The target is the Type I restriction enzyme R protein N-terminal domain-containing protein from Bacteroidales.

Target sequence: MHLSLPAFEYKVKKQEKGLYIYDIIRKKYVLLTPEEWVRQHFIHYLIHYKNYAPALVAIEREIDVYGLKKRFDIVCYDRQGKPYLIVECKAASVPLSQQVFDQVFGYNLTLAARYVVVTNGRVHLCGYTNEKRIFCFLEDIPDFK

Starting minibinder sequence: MLEDLKKEMVDELKELGGYSDEKAEEKLEKLLEIVKELGIKSAEELDENSDEVYGKYFLVFDIDLDDPESVPIHVEYYMEGFQMIKKYLEKLAQ

The two are predicted to dock like this:
Amino acid sequence: MHLSLPAFEYKVKKQEKGLYIYDIIRKKYVLLTPEEWVRQHFIHYLIHYKNYAPALVAIEREIDVYGLKKRFDIVCYDRQGKPYLIVECKAASVPLSQQVFDQVFGYNLTLAARYVVVTNGRVHLCGYTNEKRIFCFLEDIPDFK
Amino acid sequence: MLEDLKKEMVDELKELGGYSDEKAEEKLEKLLEIVKELGIKSAEELDENSDEVYGKYFLVFDIDLDDPESVPIHVEYYMEGFQMIKKYLEKLAQ
């Protein structure tokens, strides 16, 4: 039930198709699902606790990696407009493992940004591919910069 | 056998929300009606239509927007309800 991400002040309302939550990046209400709940927590975590600039954050953005087009839940750009952090969100009920990470981020997709993350809001697997083309896990989400 | 599965699901709803037998049966029937109305017949179809399912499942469980704890609890109810229905559909397929 509890996410391991900080609580934030959210806006919710009922609409004809269900409960909706306000997305501060897309500036609109979106359908609230368990995965969206994780995504909204992670967006606020990045902005308020890891110093990511809202203007450099995109939601459900398609990226072209070596001719492979893939849509990611959260893409954060650096100040030169290159992908810095890519995040894929899962509902908290989805267990994370190395296998789940590998299914989301094959080797080529780990090159789509400096850092890549899979999170279910309780656990996050984060890392980067080094200069020797070896993937290295990090203990925490990198601060912006 | 199908009746045993539905009884198990009613018991899970009772534990999840503290519902009486009658209320839990009502909630279960609403959840099952939603997947029937959407034409969902398998766990794979449930996953493919998860946003629509979650949208309608939020209307089954009343939420008090004036209570700051309601949204996290409501999200948990829908995760458990979704997994329960997924297991039901998987069992029907064997």

Every structure and every effect on binding described here is a computational prediction, not a measurement.

The first variant makes three changes to the binder, P72T, E76T and M79N, and predicted binding is greatly reduced. All three lie in helix 4. In the starting design, P72 rests against the target's W37, E76 grazes its M1, and M79 lies against its P34, A92 and S93. The variant has no reliably predicted bound position. Trading nonpolar contacts for small polar side chains is a plausible cause, though the changes cannot be judged separately. The starting design remains the parent, the best design so far and the basis for the next variant.

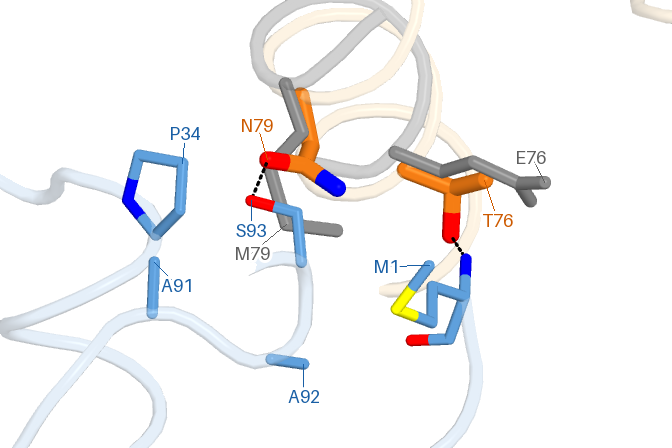
M79N and E76T near target M1, P34, A92 and S93, with old side chains in gray, new ones in orange and target residues in blue. Here and below, any dashes link polar atoms that lie close in one sampled model; a bond that most other predictions lack is treated as absent in the text.

Y54E, in the binder's helix 3, is predicted to strongly destabilize the complex. The tyrosine lies against the target's T33 and P34, and with glutamate there the binder's placement becomes uncertain. Aromatic rings pair well with proline, so this patch probably needs a broad face that a flexible, charged side chain cannot supply.

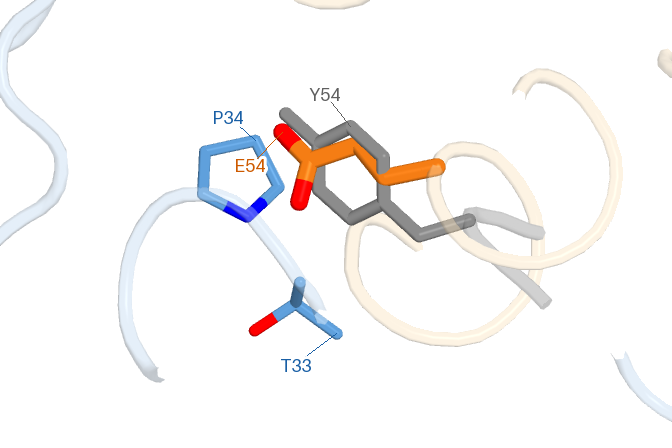
Y54E beside the target's T33 and P34.

With M9W, predicted binding is reduced. This helix 1 methionine makes no consistent contact with the target, and the tryptophan variant cannot be placed with confidence. The contacts do not explain the loss, and the parent is kept.

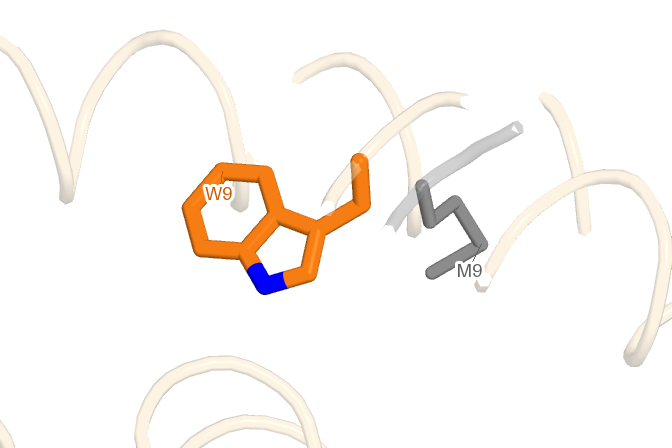
M9W, with the variant overlaid on the parent's pose and no target residue near enough to draw.

Combining F58M, L65D and P72Y is predicted to impair binding severely. In the parent, F58 in helix 3 touches the target's L19, L65 in the following loop touches its K13 and L19, and P72 meets its W37. No dependable arrangement emerges for the variant. A charge beside a nonpolar patch, the loss of one ring or the bulk of another could each be responsible.

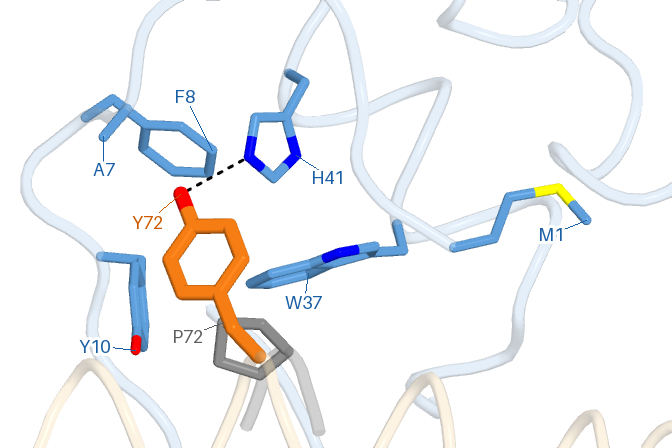
P72Y among target residues including F8, Y10, W37 and H41.

The single change I63E sharply reduces predicted binding. The isoleucine sits in the binder's loop between helices 3 and 4 and only brushes the target's K14 and L19, yet the variant has no clear binding mode. Such light contacts hardly account for so large an effect. Perhaps isoleucine helps hold the loop in shape, or a charge is unwelcome beside the target's leucine.

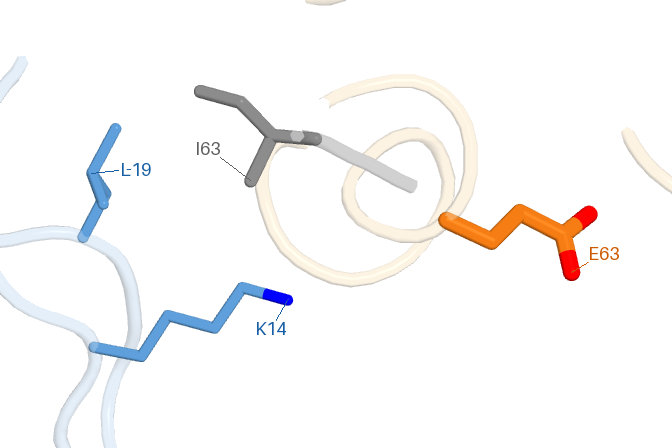
I63E overlaid on the parent's pose, next to target K14 and L19.

F58V is predicted to destabilize the complex. The phenylalanine leans on the target's L19, and with valine the binder's position is no longer well defined. Valine branches close to the backbone and is a relatively poor helix former, so its shape may matter in helix 3 as much as the missing ring.

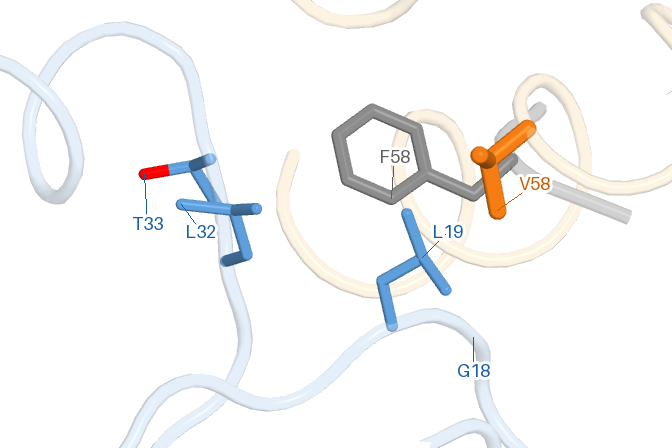
F58V with the target's G18, L19, L32 and T33.

Predicted binding is much reduced when F58W, V71S and M79W are made together. The parent's V71, in helix 4, nestles among the target's Y10, V12 and W37, while F58 meets target L19 and M79 meets target P34, A92 and S93. The variant yields no trustworthy pose. Serine would fill the nonpolar pocket poorly, and either tryptophan might crowd its neighbors.

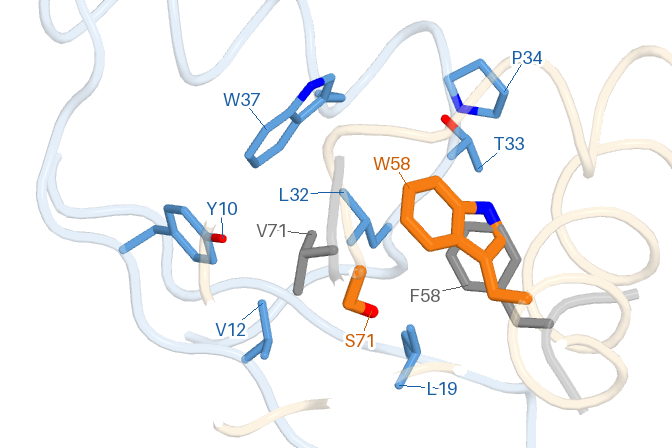
V71S and F58W facing target Y10, V12, L19 and W37.

A variant with G55N, K56L and L65I is predicted to greatly impair binding. In the parent's helix 3, G55 skims the target's K17, G18 and L31, and K56 has no lasting contact. Its loop residue L65 rests on target K13 and L19. Where the variant would sit is unclear. There may be little room for a side chain at position 55, but that change is not tested alone.

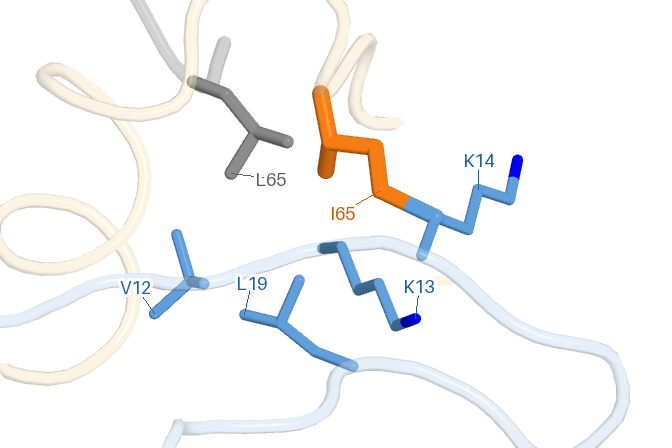
L65I alongside the target's V12, K13, K14 and L19.

With E29K, F58A and V75M, predicted binding is improved. Binder position 29, in helix 2, has no regular contact before or after, and alanine at 58 still touches the target's L19. Methionine at 75 keeps valine's contacts with target P34 and W37 and also reaches L32. Elsewhere, binder L65 gains target V12, and binder Y78 gains target L19. Trimming one side chain while lengthening another may let the nonpolar surfaces fit more closely, though no single change can claim the credit. This variant becomes the parent.

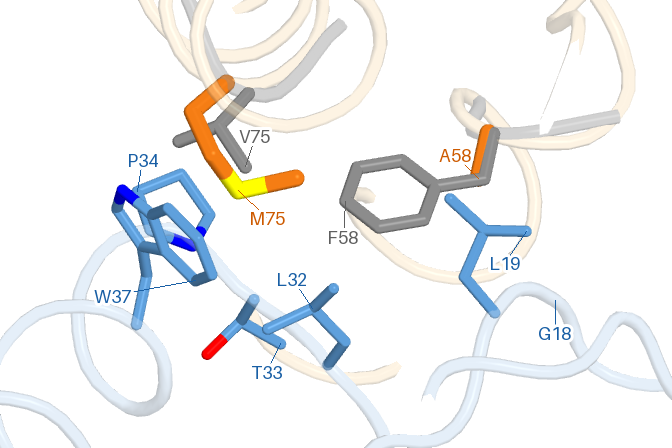
V75M and F58A against target L19, L32, P34 and W37.

On this new parent, V71F is predicted to impair binding. The ring keeps valine's contacts with the target's Y10, V12 and W37 and adds its L19 and L32, while binder L59 picks up target K14. However, the binder's I63, L65 and P72 lose their hold on target L19, V12 and W37, respectively. The larger side chain seems to win contacts at its neighbors' expense, and valine stays.

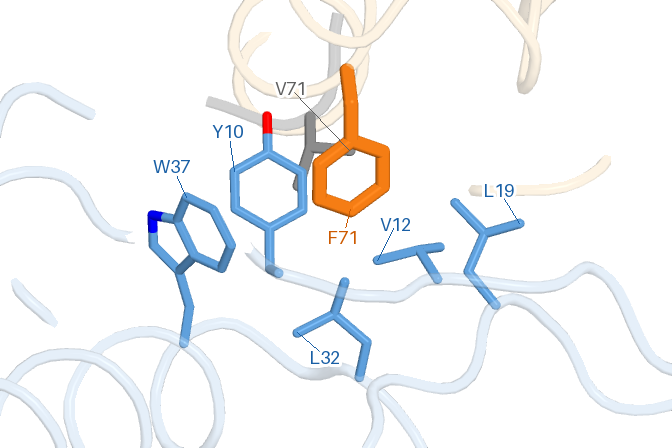
V71F surrounded by the target's Y10, V12, L19, L32 and W37.

Y78M, in helix 4, is predicted to stabilize the complex. The tyrosine lies against the target's L19, whereas methionine only grazes its L32 and P34. Binder H74 now meets target L19, and binder L59 reaches target K14. In exchange, binder I63 leaves target L19, and binder M79 leaves target A92 and S93. Since the methionine itself touches so little, the benefit may come from letting nearby residues settle differently. The change is carried forward.

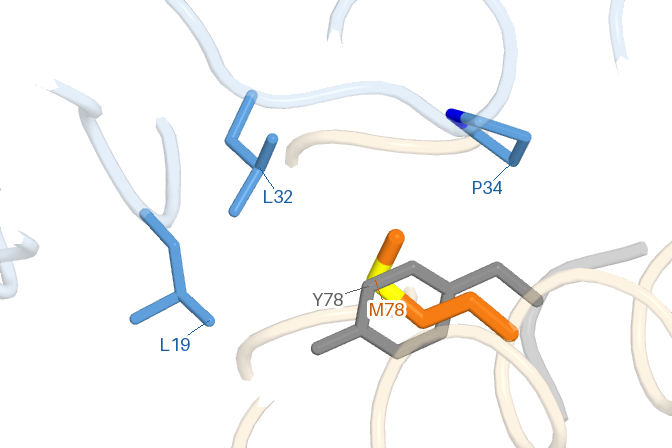
Y78M near target L19, L32 and P34.

Together, A58Y, L65F and M75V greatly reduce predicted binding. Binder position 58 shifts from the target's L19 to its G18, and position 65 from its V12 and K13 to its K14. Valine at 75 keeps target L32 and W37 and adds P34. Binder D51 gains target L31 and binder M79 regains target A92 and S93, but binder L59 loses target K14 and G18. The two new rings may displace helix 3 and the loop from the target's strands.

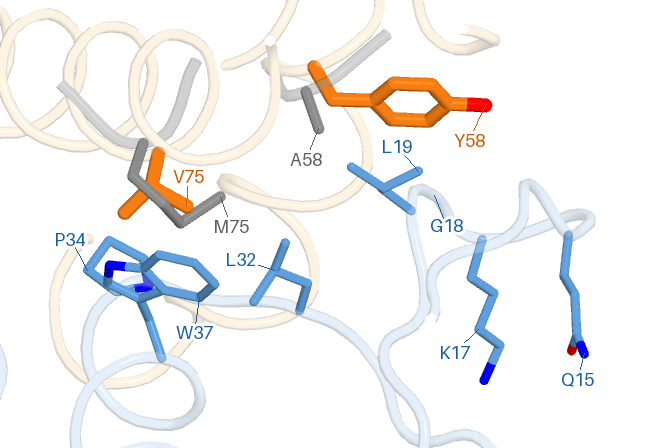
M75V and A58Y with target G18, L19, L32, P34 and W37.

G81A leaves predicted binding essentially unchanged. Neither residue at this helix 4 position engages the target consistently, although binder I63 recovers its contact with target L19. Alanine generally suits a helix better than glycine, but no clear benefit appears here, and the change is not kept.

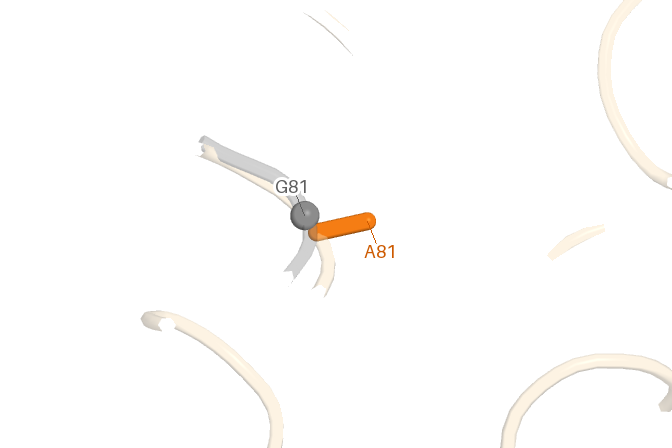
G81A, with no target residue close enough to show.

The combination of D51S, V71L and M75A is predicted to destabilize the complex substantially. Binder position 51, in helix 3, still just brushes the target's L31 and T33, and leucine at 71 has the same partners as valine. Alanine at 75 keeps target W37 but no longer reaches L32. Binder P72 gains target Y10 and binder M78 gains target L32 and T33, yet the backbone hydrogen bond from binder P68 to target Y10 disappears. That loss and a gap at position 75 are both plausible causes.

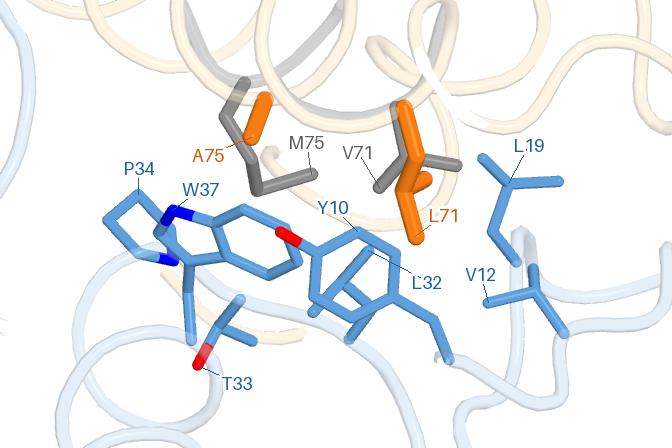
V71L and M75A opposite the target's Y10, V12, L32 and W37.

M9W, now made on the parent carrying E29K, F58A, V75M and Y78M, sharply reduces predicted binding. As before, the methionine has no persistent target contact, and the variant's placement is uncertain. An effect on the binder's own fold is conceivable, but the contacts offer no explanation.

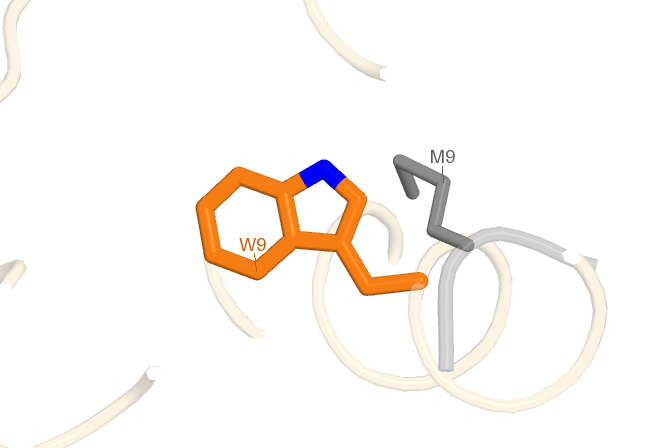
M9W superimposed on the current parent's pose, with no target residue in drawing range.

G55Q, H74W and M75G together are predicted to impair binding heavily. In the parent, G55 lightly touches the target's K17, G18 and L31, H74 rests on its L19, and M75 covers its L32 and W37. The variant finds no convincing bound position. Glycine at 75 removes a nonpolar side chain and may loosen helix 4, while the other changes add bulk where space could be short.

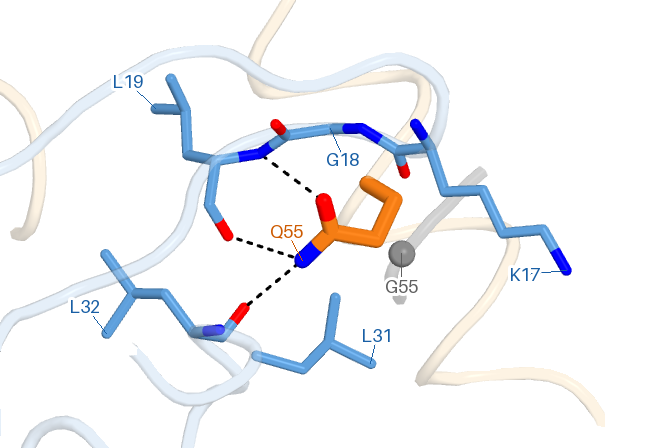
G55Q next to target K17, G18, L19 and L31.

With M75F alone, predicted binding is far lower. The ring retains methionine's contacts with the target's L32 and W37 and adds its T33 and P34. Meanwhile, target T33 loses binder Y54 and meets binder D51 instead. As at position 71, a rigid ring touches more of the target but appears to disturb the fit around it. The parent stays as it is.

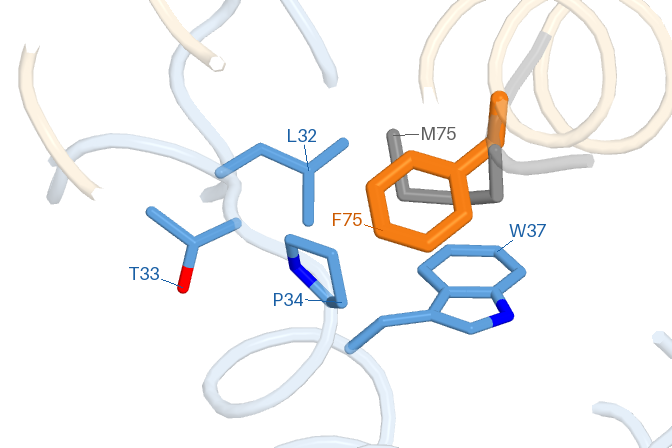
M75F against the target's L32, T33, P34 and W37.

M9W, M75V and E80M together are predicted to improve binding. Valine at 75 holds the target's L32 and W37 and adds its P34. Binder positions 9 and 80, in helices 1 and 4, have no sustained target contact before or after. A compact valine may suit the site, but the contacts do not settle why the combination helps: M9W alone is unfavorable on two parents, and M75V also appears in a much poorer variant. All three changes are kept.

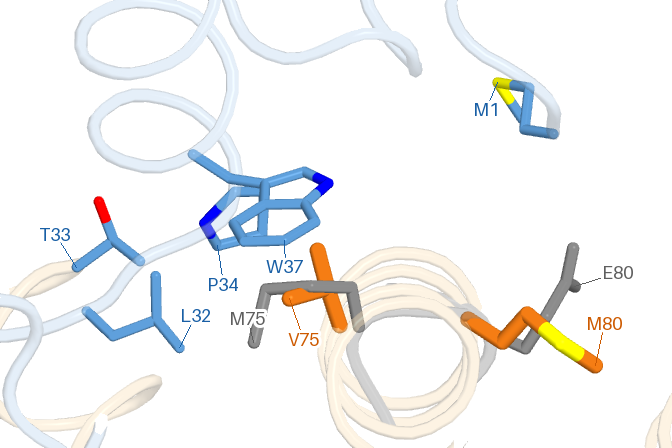
M75V and E80M with target M1, L32, P34 and W37.

That variant is the best design overall, and its predicted binding is greatly improved over the start. It carries M9W, E29K, F58A, Y78M and E80M, with position 75 back at its original valine.

Final sequence: MLEDLKKEWVDELKELGGYSDEKAEEKLKKLLEIVKELGIKSAEELDENSDEVYGKYALVFDIDLDDPESVPIHVEYMMMGFQMIKKYLEKLAQ

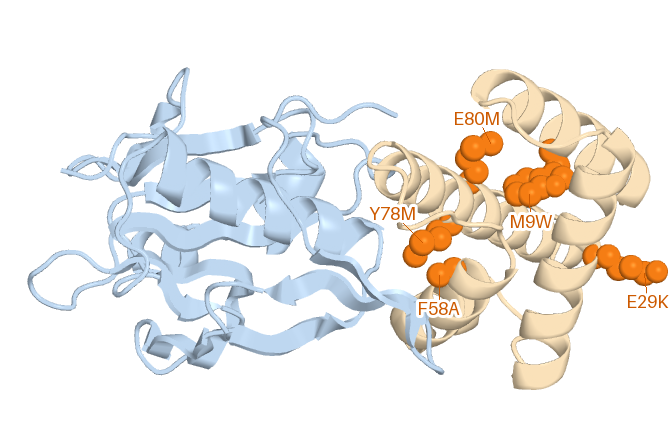
The final complex, with the target in pale blue, the binder in pale orange and side chains that differ from the start as orange spheres.

The predictions favor a binder that lays a closely fitted, mostly nonpolar surface over the target's Y10, V12, L19, L32, P34 and W37. In the confidently modelled final interface, helix 4 supplies the center: V71 sits among target Y10, V12 and W37, P72 meets target W37, and V75 covers target L32, P34 and W37. Moderate size is preferred here, with valine at 71 and valine or methionine at 75.

Around that center, the predictions favor tyrosine at binder position 54, against target T33 and P34, and isoleucine at loop position 63. The binder's A58 and H74 share target L19, and its L59 and L65 lie along the target's strands. Methionine is preferred to tyrosine at 78. Smaller is not automatically better at 58, since valine alone is unfavorable and alanine appears only with other changes. Hydrogen bonds complete the modelled interface, from the binder's P68 backbone to target Y10, from binder E76 to the backbone of target M1, and from binder Q83 to target S93. Nearby, binder M79 rests on target M1 and P34.

The predictions disfavor glutamate at binder positions 54 and 63 and phenylalanine at 71 and 75. Less certainly, because they come only in combinations, they also argue against very small side chains at 71 and 75 and against replacing the binder's G55 or L65. On this target, extra contacts from one large side chain seem to be worth less than keeping its neighbors in place.